Side-Chain Replacements in an Antibody Against ATP Synthase Subunit Epsilon

The target is ATP synthase F1 subunit epsilon from a Bacteroidales bacterium: MNLIIISPEKMIYNGKVSAVSVPGKNGRFTVLHNHAAIISTLVKGSIDYKTEEGTSSLEISSGLVEVNKNNITICIEQ

The starting antibody Fv, with heavy and light chains each numbered sequentially, is: VH: EVQLEQSGAELMKPGASVKISCKATGYTDSFDYMEWIKQRPGHSLEWIGEIFLDIGTSYYNEKVKGKVTFTADASSNTAYMQLSSLTSEDSAVYYCARMDEDDSYWGQGTTLTVSS VL: DIELTQSPATLSVTPGDSVSLSCRASQSVLDVLHWYQQKSHESPRLLIKYASELASGIPSRFSGSGSGTDFTLSINSVETEDFGVYFCQQAFIEPYTFGGGTKLDIK

The two are predicted to dock like this:
């Protein structure tokens, strides 16, 4: 899967991932390969994502995630 | 290939604490992510929560908050689940599991019996 | 929590029969629903991921369909090795939840 994480100021991440776990407004969920398309608002919490180099964690105050055909775009506020 | 090996069966008294281990073995450059599942005899499966082993972040089912604590040793690919203040309702088989892109891997289960 | 209701609770069949097992969610889980098989004294085994994707090494007589709230696991020509309990699981929103199971028995 491809993950892009952006803030108003910069691109925080752009690369390959095997999993992304996000704090959705209706509950936390994890995106794996072939996850259904979804757009969800994100609440305060951590975005955890798995790269080839290990798991990275990013604390956010709010955001939005779009999942479509193994492409994940996350817009955040810290 | 990833395999999950759990610690052996436990016989415990009410009020005690127990720690169950789950070690991932086999070649992998994969995600260090573990879920824990409870199955009481004659009941369905109950998701307890998850841990990201390499950063130690855990997310719990609210129903088990205060009962269960996850820990991990990322250098040995081992996850731990501690149950405290045991009661007969904690008697179950406990599984560790993980899903990745290709498959779902399950430990063999750890039977916990809490008897007076 | 998202509740999953499986039906029937028990299904008695002869090898060679074709069967369908139902799972209904209390709210939409999109297609983020998985099916597991559990034989007596064994760990669960993944059969179907994301409602319809066959897991690695699973025979093609197994298939899944559905989205939203209504899901079906189908077994075309049941074999003796297929007897056991079948669970659906939603992994859409934490806490993840399982159905009560459907027991597939030999008649």
């Amino acid at each position: 899967m491809n993950l892009i994480i952006i803030s108003p100021e910069k691109m925080i991440y752009n690369g390959k991932v095997s999993a992304v776990s996000v704090p959705g407004k209706n509950g936390r969920f994890t995106v794996l390969h072939n996850h259904a398309a979804i757009i969800s608002t994100l609440v305060k919490g951590s975005i955890d994502y798995k790269t080839e180099e290990g798991t990275s964690s990013l604390e956010i105050s709010s955001g939005l995630v779009e999942v479509n055909k193994n492409n994940i775009t996350i817009c955040i506020e810290q | 290939e990833v395999q999950l090996e759990q610690s052996g069966a436990e016989l415990m008294k009410p009020g005690a604490s127990v720690k169950i281990s789950c070690k991932a073995t086999g070649y992998t450059d994969s995600f260090d992510y573990m879920e824990w599942i409870k199955q009481r005899p004659g009941h369905s499966l109950e998701w307890i929560g998850e841990i990201f082993l390499d950063i130690g972040t855990s997310y719990y089912n609210e129903k088990v908050k205060g009962k269960v604590t996850f820990t991990a040793d990322a250098s040995s690919n081992t996850a731990y689940m501690q149950l405290s203040s045991l009661t007969s309702e904690d008697s179950a088989v406990y599984y560790c599991a993980r899903m990745d892109e290709d498959d779902s891997y399950w430990g063999q289960g750890t039977t916990l019996t809490v008897s007076s | 929590d998202i509740e999953l209701t499986q039906s029937p609770a028990t299904l008695s069949v002869t090898p060679g029969d074709s069967v369908s097992l139902s799972c209904r969610a209390s709210q939409s889980v999109l297609d983020v629903l998985h099916w597991y098989q559990q034989k007596s004294h064994e760990s669960p085994r993944l059969l179907i991921k994301y409602a319809s994707e066959l897991a690695s090494g699973i025979p093609s007589r197994f298939s899944g369909s559905g989205s939203g709230t209504d899901f079906t696991l189908s077994i075309n020509s049941v074999e003796t090795e297929d007897f056991g309990v079948y669970f659906c699981q939603q992994a859409f929103i934490e806490p993840y939840t399982f159905g009560g199971g459907t027991k597939l028995d030999i008649k």

Every structure and every verdict on binding here is computed rather than measured.

Gain, loss or no change from heavy D32S? No real change is predicted. The aspartate only grazes target K50, whereas serine rests against it, and light E53 stops packing against target N34. The negative charge seems dispensable at this stage. The starting design remains the reference, meaning the best design so far, on which each mutant is built.

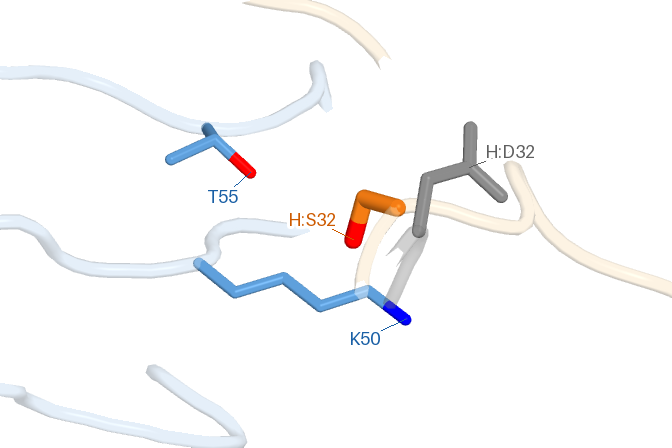
Heavy D32S near target K50 and T55, with the old side chain gray, the new one orange and target residues blue. Dashes in these pictures mark polar contacts in a single prediction; the text counts only contacts that most of the models share.

Would the light V32L mutant bind the target more weakly than the reference, or more strongly? Much more strongly, the prediction says. In the first light-chain loop, valine reaches only target H35, while leucine covers both H35 and A36. Light I93 also picks up target F29. One extra carbon probably lets the side chain fill the space against this target loop. This mutant becomes the reference.

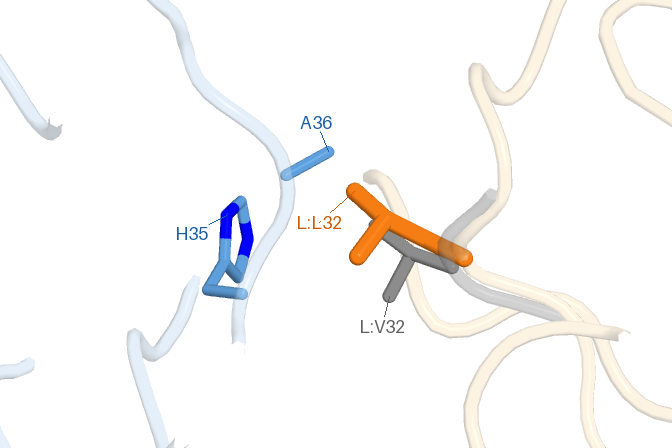
Light V32L beside target H35 and A36.

How would you describe the impact of heavy Y33H with light L32G on binding? Strongly negative in the model, which finds no reliable pose. Heavy Y33 has no consistent target contact in the reference, but light L32 lies against target H35 and A36. Glycine removes that side chain and makes the loop more flexible, a plausible cause, though the histidine may contribute.

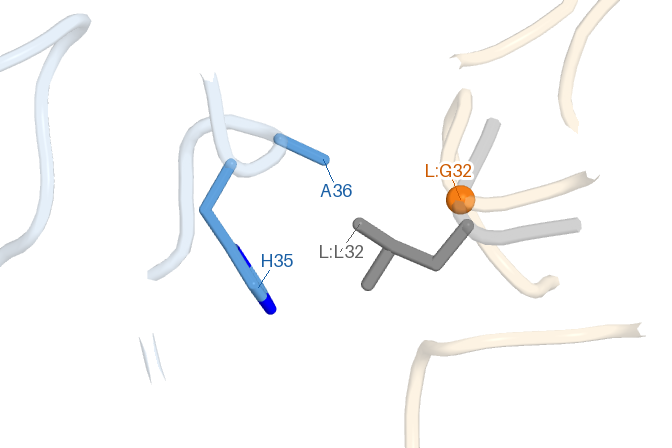
Light L32G with target H35 and A36.

Would the antibody bind better or worse after light L30D and light E53F? Far worse, by prediction. Light L30 sits against target A36 and I38, whereas aspartate hardly reaches I38, and a charge is a poor match for those nonpolar residues. Phenylalanine cannot keep the hydrogen bond from light E53 to target N34. Contacts elsewhere rearrange too, and the two replacements' shares of the loss cannot be separated.

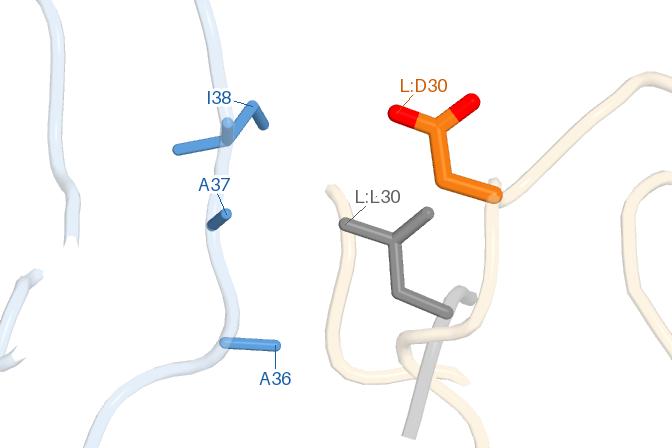
Light L30D beside target A36, A37 and I38.

If heavy F52L and heavy D54T were the only differences from the reference, would binding remain the same? No, it is predicted to fall sharply, with no trustworthy pose. In the reference's second heavy-chain loop, F52 lies against target S21, D48 and T55, and D54 hydrogen bonds to target T55, including its backbone. Leucine gives up the ring and threonine the carboxylate, so either could be responsible on this evidence.

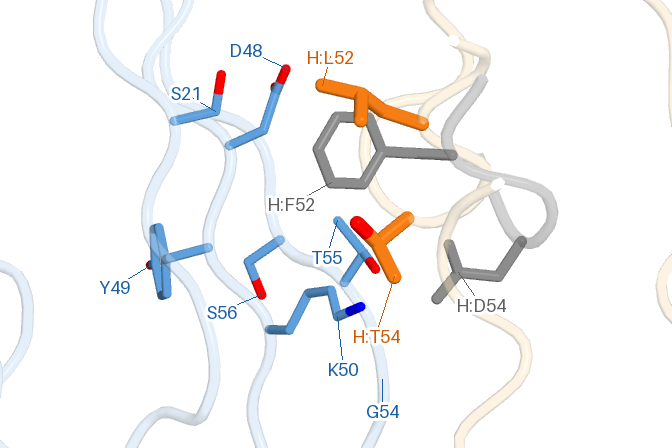
Heavy F52L and D54T, laid onto the earlier design's pose, near target S21, D48, K50 and T55.

How does binding shift, if at all, with heavy D32Q and heavy D54N? Predicted binding shifts downward. Glutamine keeps the contact with target K50, reaches G54 and hydrogen bonds to T55. Asparagine still touches target T55 but loses the aspartate's hydrogen bonds to it. A neutral amide is a weaker acceptor than a carboxylate, which may explain the drop, although neither replacement is tested alone.

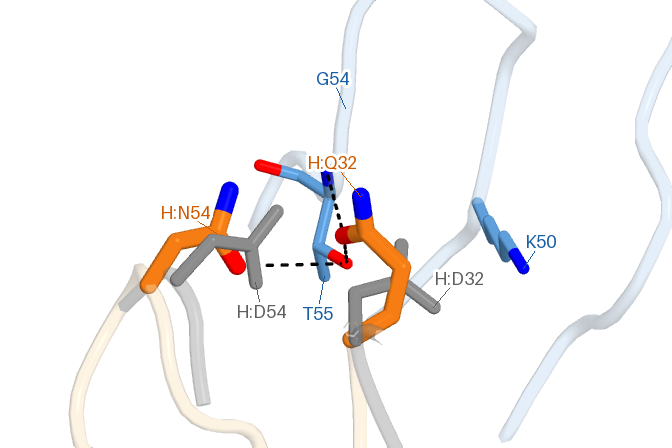
Heavy D32Q and D54N with target K50, G54 and T55.

Gain, loss or no change from heavy F52L with heavy I55K? A predicted gain. Leucine lets go of target S21 but stays against D48 and T55. Lysine keeps the isoleucine's contact with target T55 and adds a hydrogen bond to its backbone, something a hydrocarbon side chain cannot offer. Both replacements enter the reference. Since F52L is tolerated here, D54T becomes the likelier cause of the earlier pair's loss.

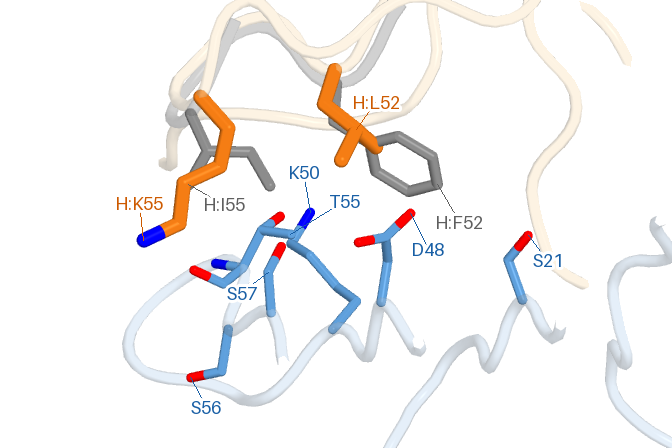
Heavy F52L and I55K near target S21, D48 and T55.

Would the light L32Y mutant bind more weakly than the reference, or more strongly? More weakly, according to the model. Leucine's packing on target H35 and A36 gives way to glancing contacts with T30, V31, H33, H35 and I38. Hydrogen bonds form to target H33 and H35, but those from light E53 to target N34 and light Y96 to target T30 disappear. Valine seems too small for this spot and tyrosine too bulky.

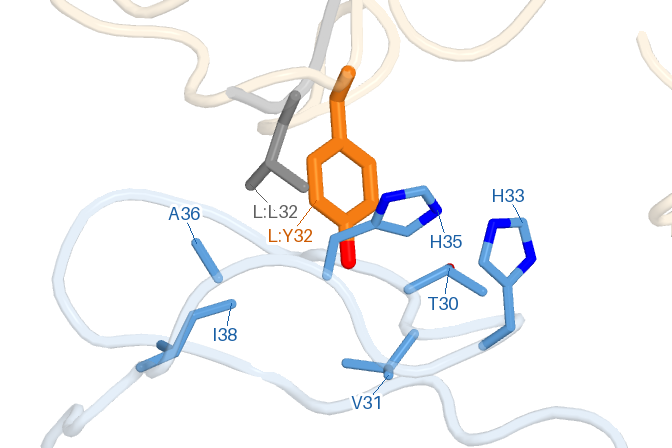
Light L32Y among target T30, V31, H33, H35, A36 and I38.

How would you describe the impact of light E94Q on binding? Negligible, as modelled. Both residues lie along target R28 and pair with it through a backbone-to-backbone hydrogen bond. That bond needs no side-chain charge, which probably explains why a neutral residue of similar shape serves equally well. The reference keeps its glutamate.

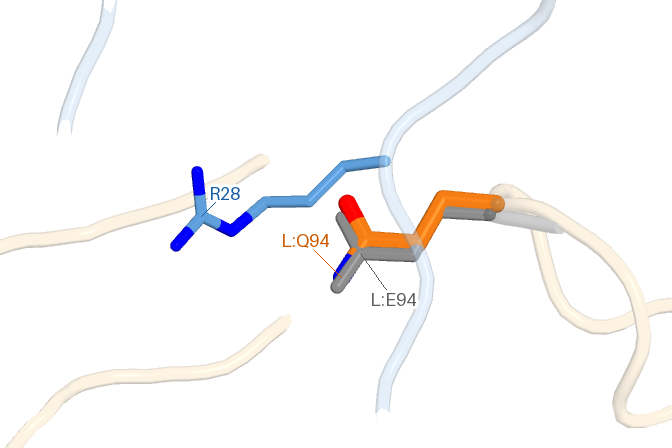
Light E94Q beside target R28.

Would the antibody bind better or worse after heavy S30G and heavy L53V? Neither, as the two designs are expected to be similar. Heavy S30 and L53 have no consistent target contact in this reference, so trimming them probably sacrifices little. Glycine just brushes target S18 and K50, and valine makes no lasting contact. Heavy F31 gains target A19 and S21 without a clear benefit, and the reference stands.

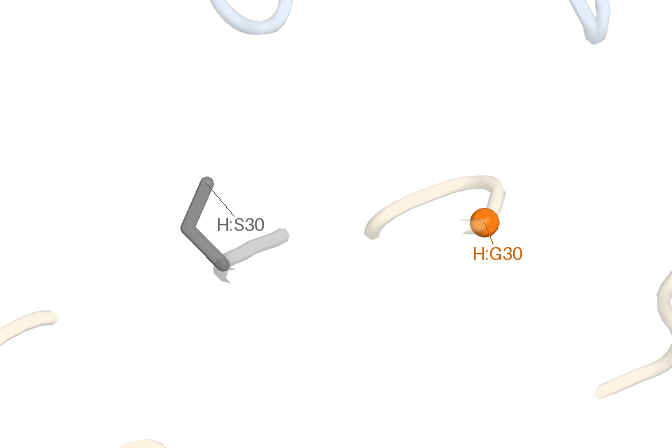
Heavy S30G, with the old binder laid onto the new pose and no target residue close enough to draw.

If light Y96K were the only difference from the reference, would binding remain the same? No, it is expected to decrease. This tyrosine in the third light-chain loop hydrogen bonds to the backbone of target T30, and lysine finds no stable partner. Light L32, Y50 and E53 also lose contacts along target N34 to A36. The rigid ring may both aim the hydroxyl and support neighboring residues.

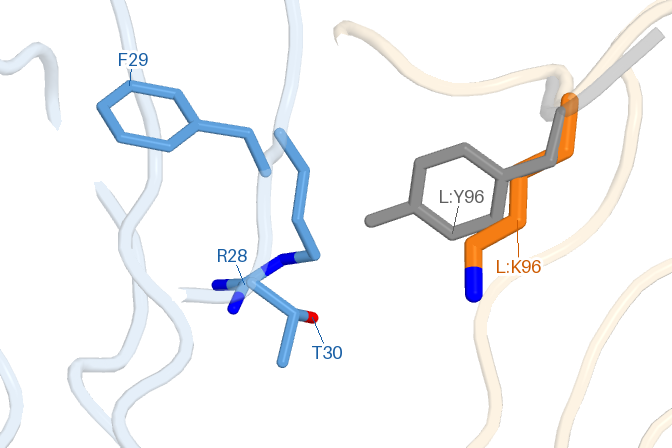
Light Y96K near target R28, F29 and T30.

Which way, if any, does binding move with light Y96E? Downward, in the prediction. Glutamate also loses the bond to target T30, while light L32 leaves target A36, light E53 loses its bond to target N34, and light I93 leaves target F29. With both charges faring worse, the missing tyrosine is a better explanation than the sign of the charge.

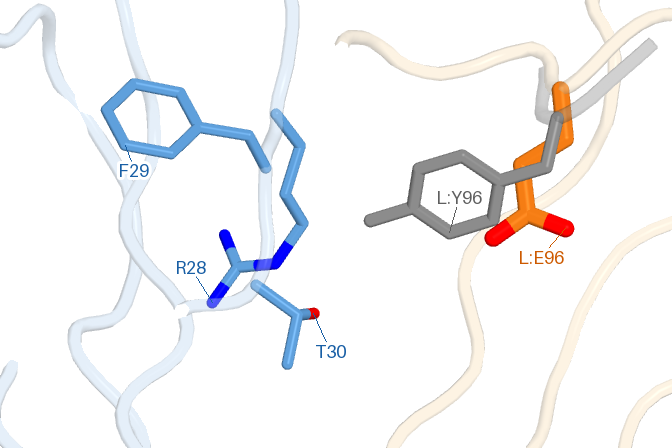
Light Y96E near target R28, F29 and T30.

Gain, loss or no change from heavy F31L with light E94K? A large predicted loss, with no dependable pose. In the reference, heavy F31 scarcely meets target K50, while light E94 runs alongside target R28. Lysine would put a positive charge next to that arginine, so repulsion is plausible, but this pair alone cannot establish it.

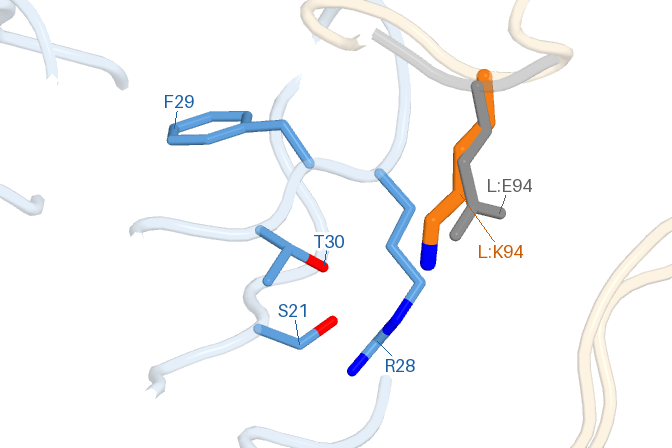
Light E94K, laid onto the earlier design's pose, near target S21, R28, F29 and T30.

Would the mutant with heavy F31L and light I93V bind more weakly than the reference, or more strongly? More strongly, as computed. Where phenylalanine only skims target K50, leucine settles across two strands, touching A19, V20, S21, D48, Y49 and K50. Heavy D29, S30 and Y33 gain hydrogen bonds to target S18, K50 and S21 respectively. Valine keeps target N26 and G27 but gives up F29.

The smaller leucine may let the first heavy-chain loop sit closer, though the gain belongs to the pair, and both replacements join the reference. The result also points toward E94K as the trouble in the previous mutant.

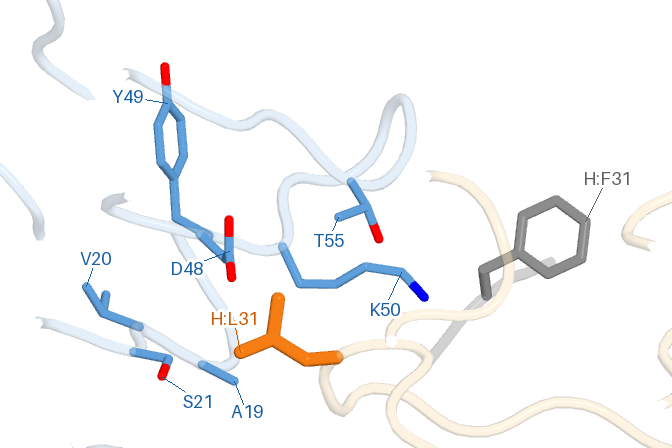
Heavy F31L, with the old binder laid onto the new pose, beside target A19 to S21, D48 to K50 and T55.

How would you describe the impact of heavy T28L on binding? Negligible, the model suggests. Threonine and leucine alike make only marginal contact with target K50. At the rim of the interface, a larger nonpolar side chain apparently has little to cover, and the reference is unchanged.

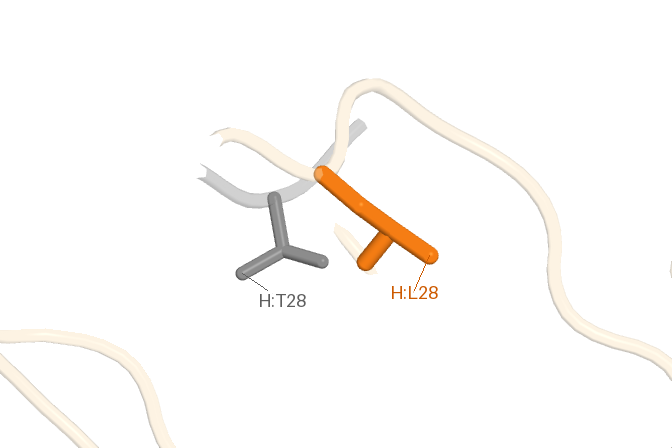
Heavy T28L, with no target residue close enough to draw.

Would the antibody bind better or worse after light D31Y and light E94W? Much worse by prediction, and no convincing pose emerges. In the reference, light D31 only grazes target A36, while light E94 holds target R28. Two large rings replace acidic side chains and may crowd the interface or disturb the backbone pairing, but neither can be singled out.

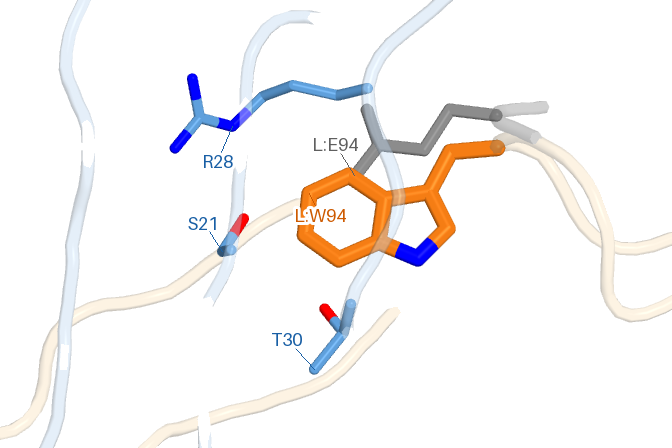
Light E94W near target S21, R28 and T30.

If heavy S30G were the only difference from the reference, would binding remain the same? Yes, it is predicted to stay about level. Heavy S30 now hydrogen bonds to target K50 through its backbone, and glycine preserves that bond. The serine side chain therefore seems to add little, but removing it brings no advantage and the reference keeps it.

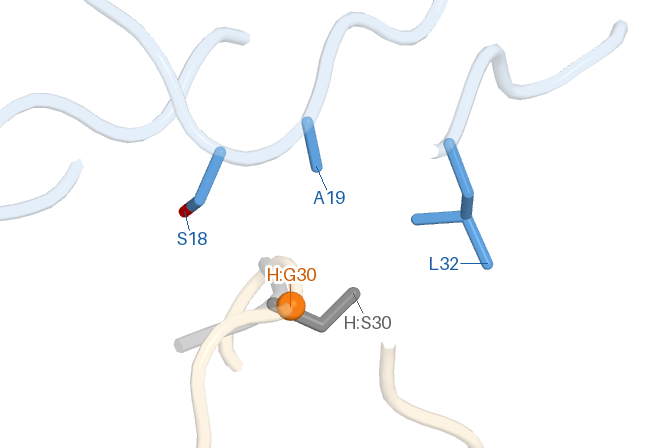
Heavy S30G with target S18, A19 and L32.

How does binding shift, if at all, with heavy D100N and light D31E? It shifts downward in the model. Heavy position 100 brushes target L32 either way, and light position 31 loses its faint touch on target A36. These small changes hardly explain the result. The cost may be indirect, since light Y50 and E53 lose hydrogen bonds to target L32 and N34, even as heavy D54 and K55 regain contact with target T55.

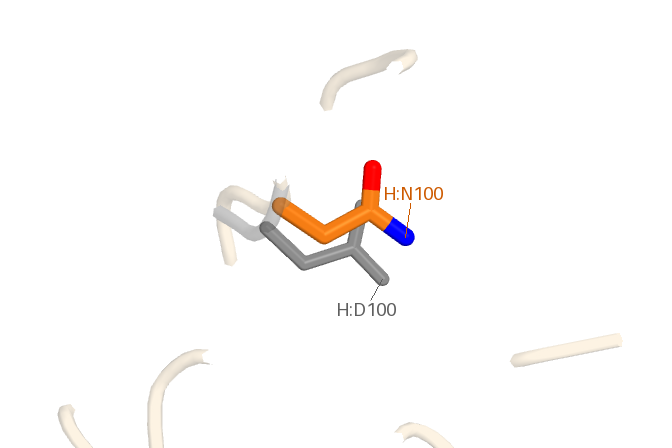
Heavy D100N, with no target residue close enough to draw.

The best design overall carries heavy F31L, F52L and I55K with light V32L and I93V. It has a confidently modelled interface and is predicted to bind far better than the starting antibody.

Its sequence is: VH: EVQLEQSGAELMKPGASVKISCKATGYTDSLDYMEWIKQRPGHSLEWIGEILLDKGTSYYNEKVKGKVTFTADASSNTAYMQLSSLTSEDSAVYYCARMDEDDSYWGQGTTLTVSS VL: DIELTQSPATLSVTPGDSVSLSCRASQSVLDLLHWYQQKSHESPRLLIKYASELASGIPSRFSGSGSGTDFTLSINSVETEDFGVYFCQQAFVEPYTFGGGTKLDIK

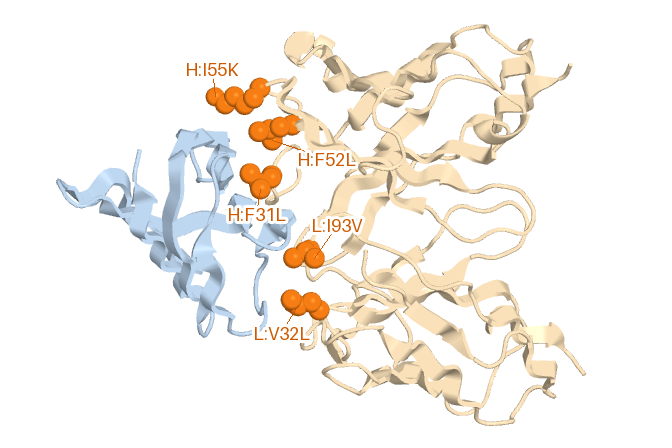
The whole final complex, with the target pale blue, the binder pale orange and side chains that differ from the start as orange spheres.

For this target, the predictions favor medium-sized nonpolar side chains that fit closely. The clearest case is leucine at light 32, against target H35 and A36, where valine and tyrosine both do worse. Nearby, light L30 and F92 cover target I38. On the target's strands, heavy L31 spans A19 to S21 and D48 to K50, and heavy L52 meets D48 and T55, although each leucine arrives as part of a pair. Heavy M99 and E101 rest on target L32 and H33.

The modelled interface also relies on well-placed hydrogen bonds. Light Y96 and Y50 reach the backbone of target T30 and L32, light E53 bonds to target N34, and heavy Y33 and Y59 share target D48. Heavy D32 forms a salt bridge with target K50. Light 94 pairs with the backbone of target R28 and accepts glutamate or glutamine. Aspartate at heavy 54 and lysine at heavy 55 look worth keeping, though their bonds to target T55 do not persist in the final model.

The predictions argue against replacing light Y96 with a charged residue or putting an aromatic ring at light 32. Less certainly, because the evidence comes from pairs, they discourage glycine at light 32, aspartate at light 30, phenylalanine at light 53, lysine or tryptophan at light 94, and losing the carboxylate at heavy 54. The replacements tried at heavy 28, 30 and 53 make little predicted difference.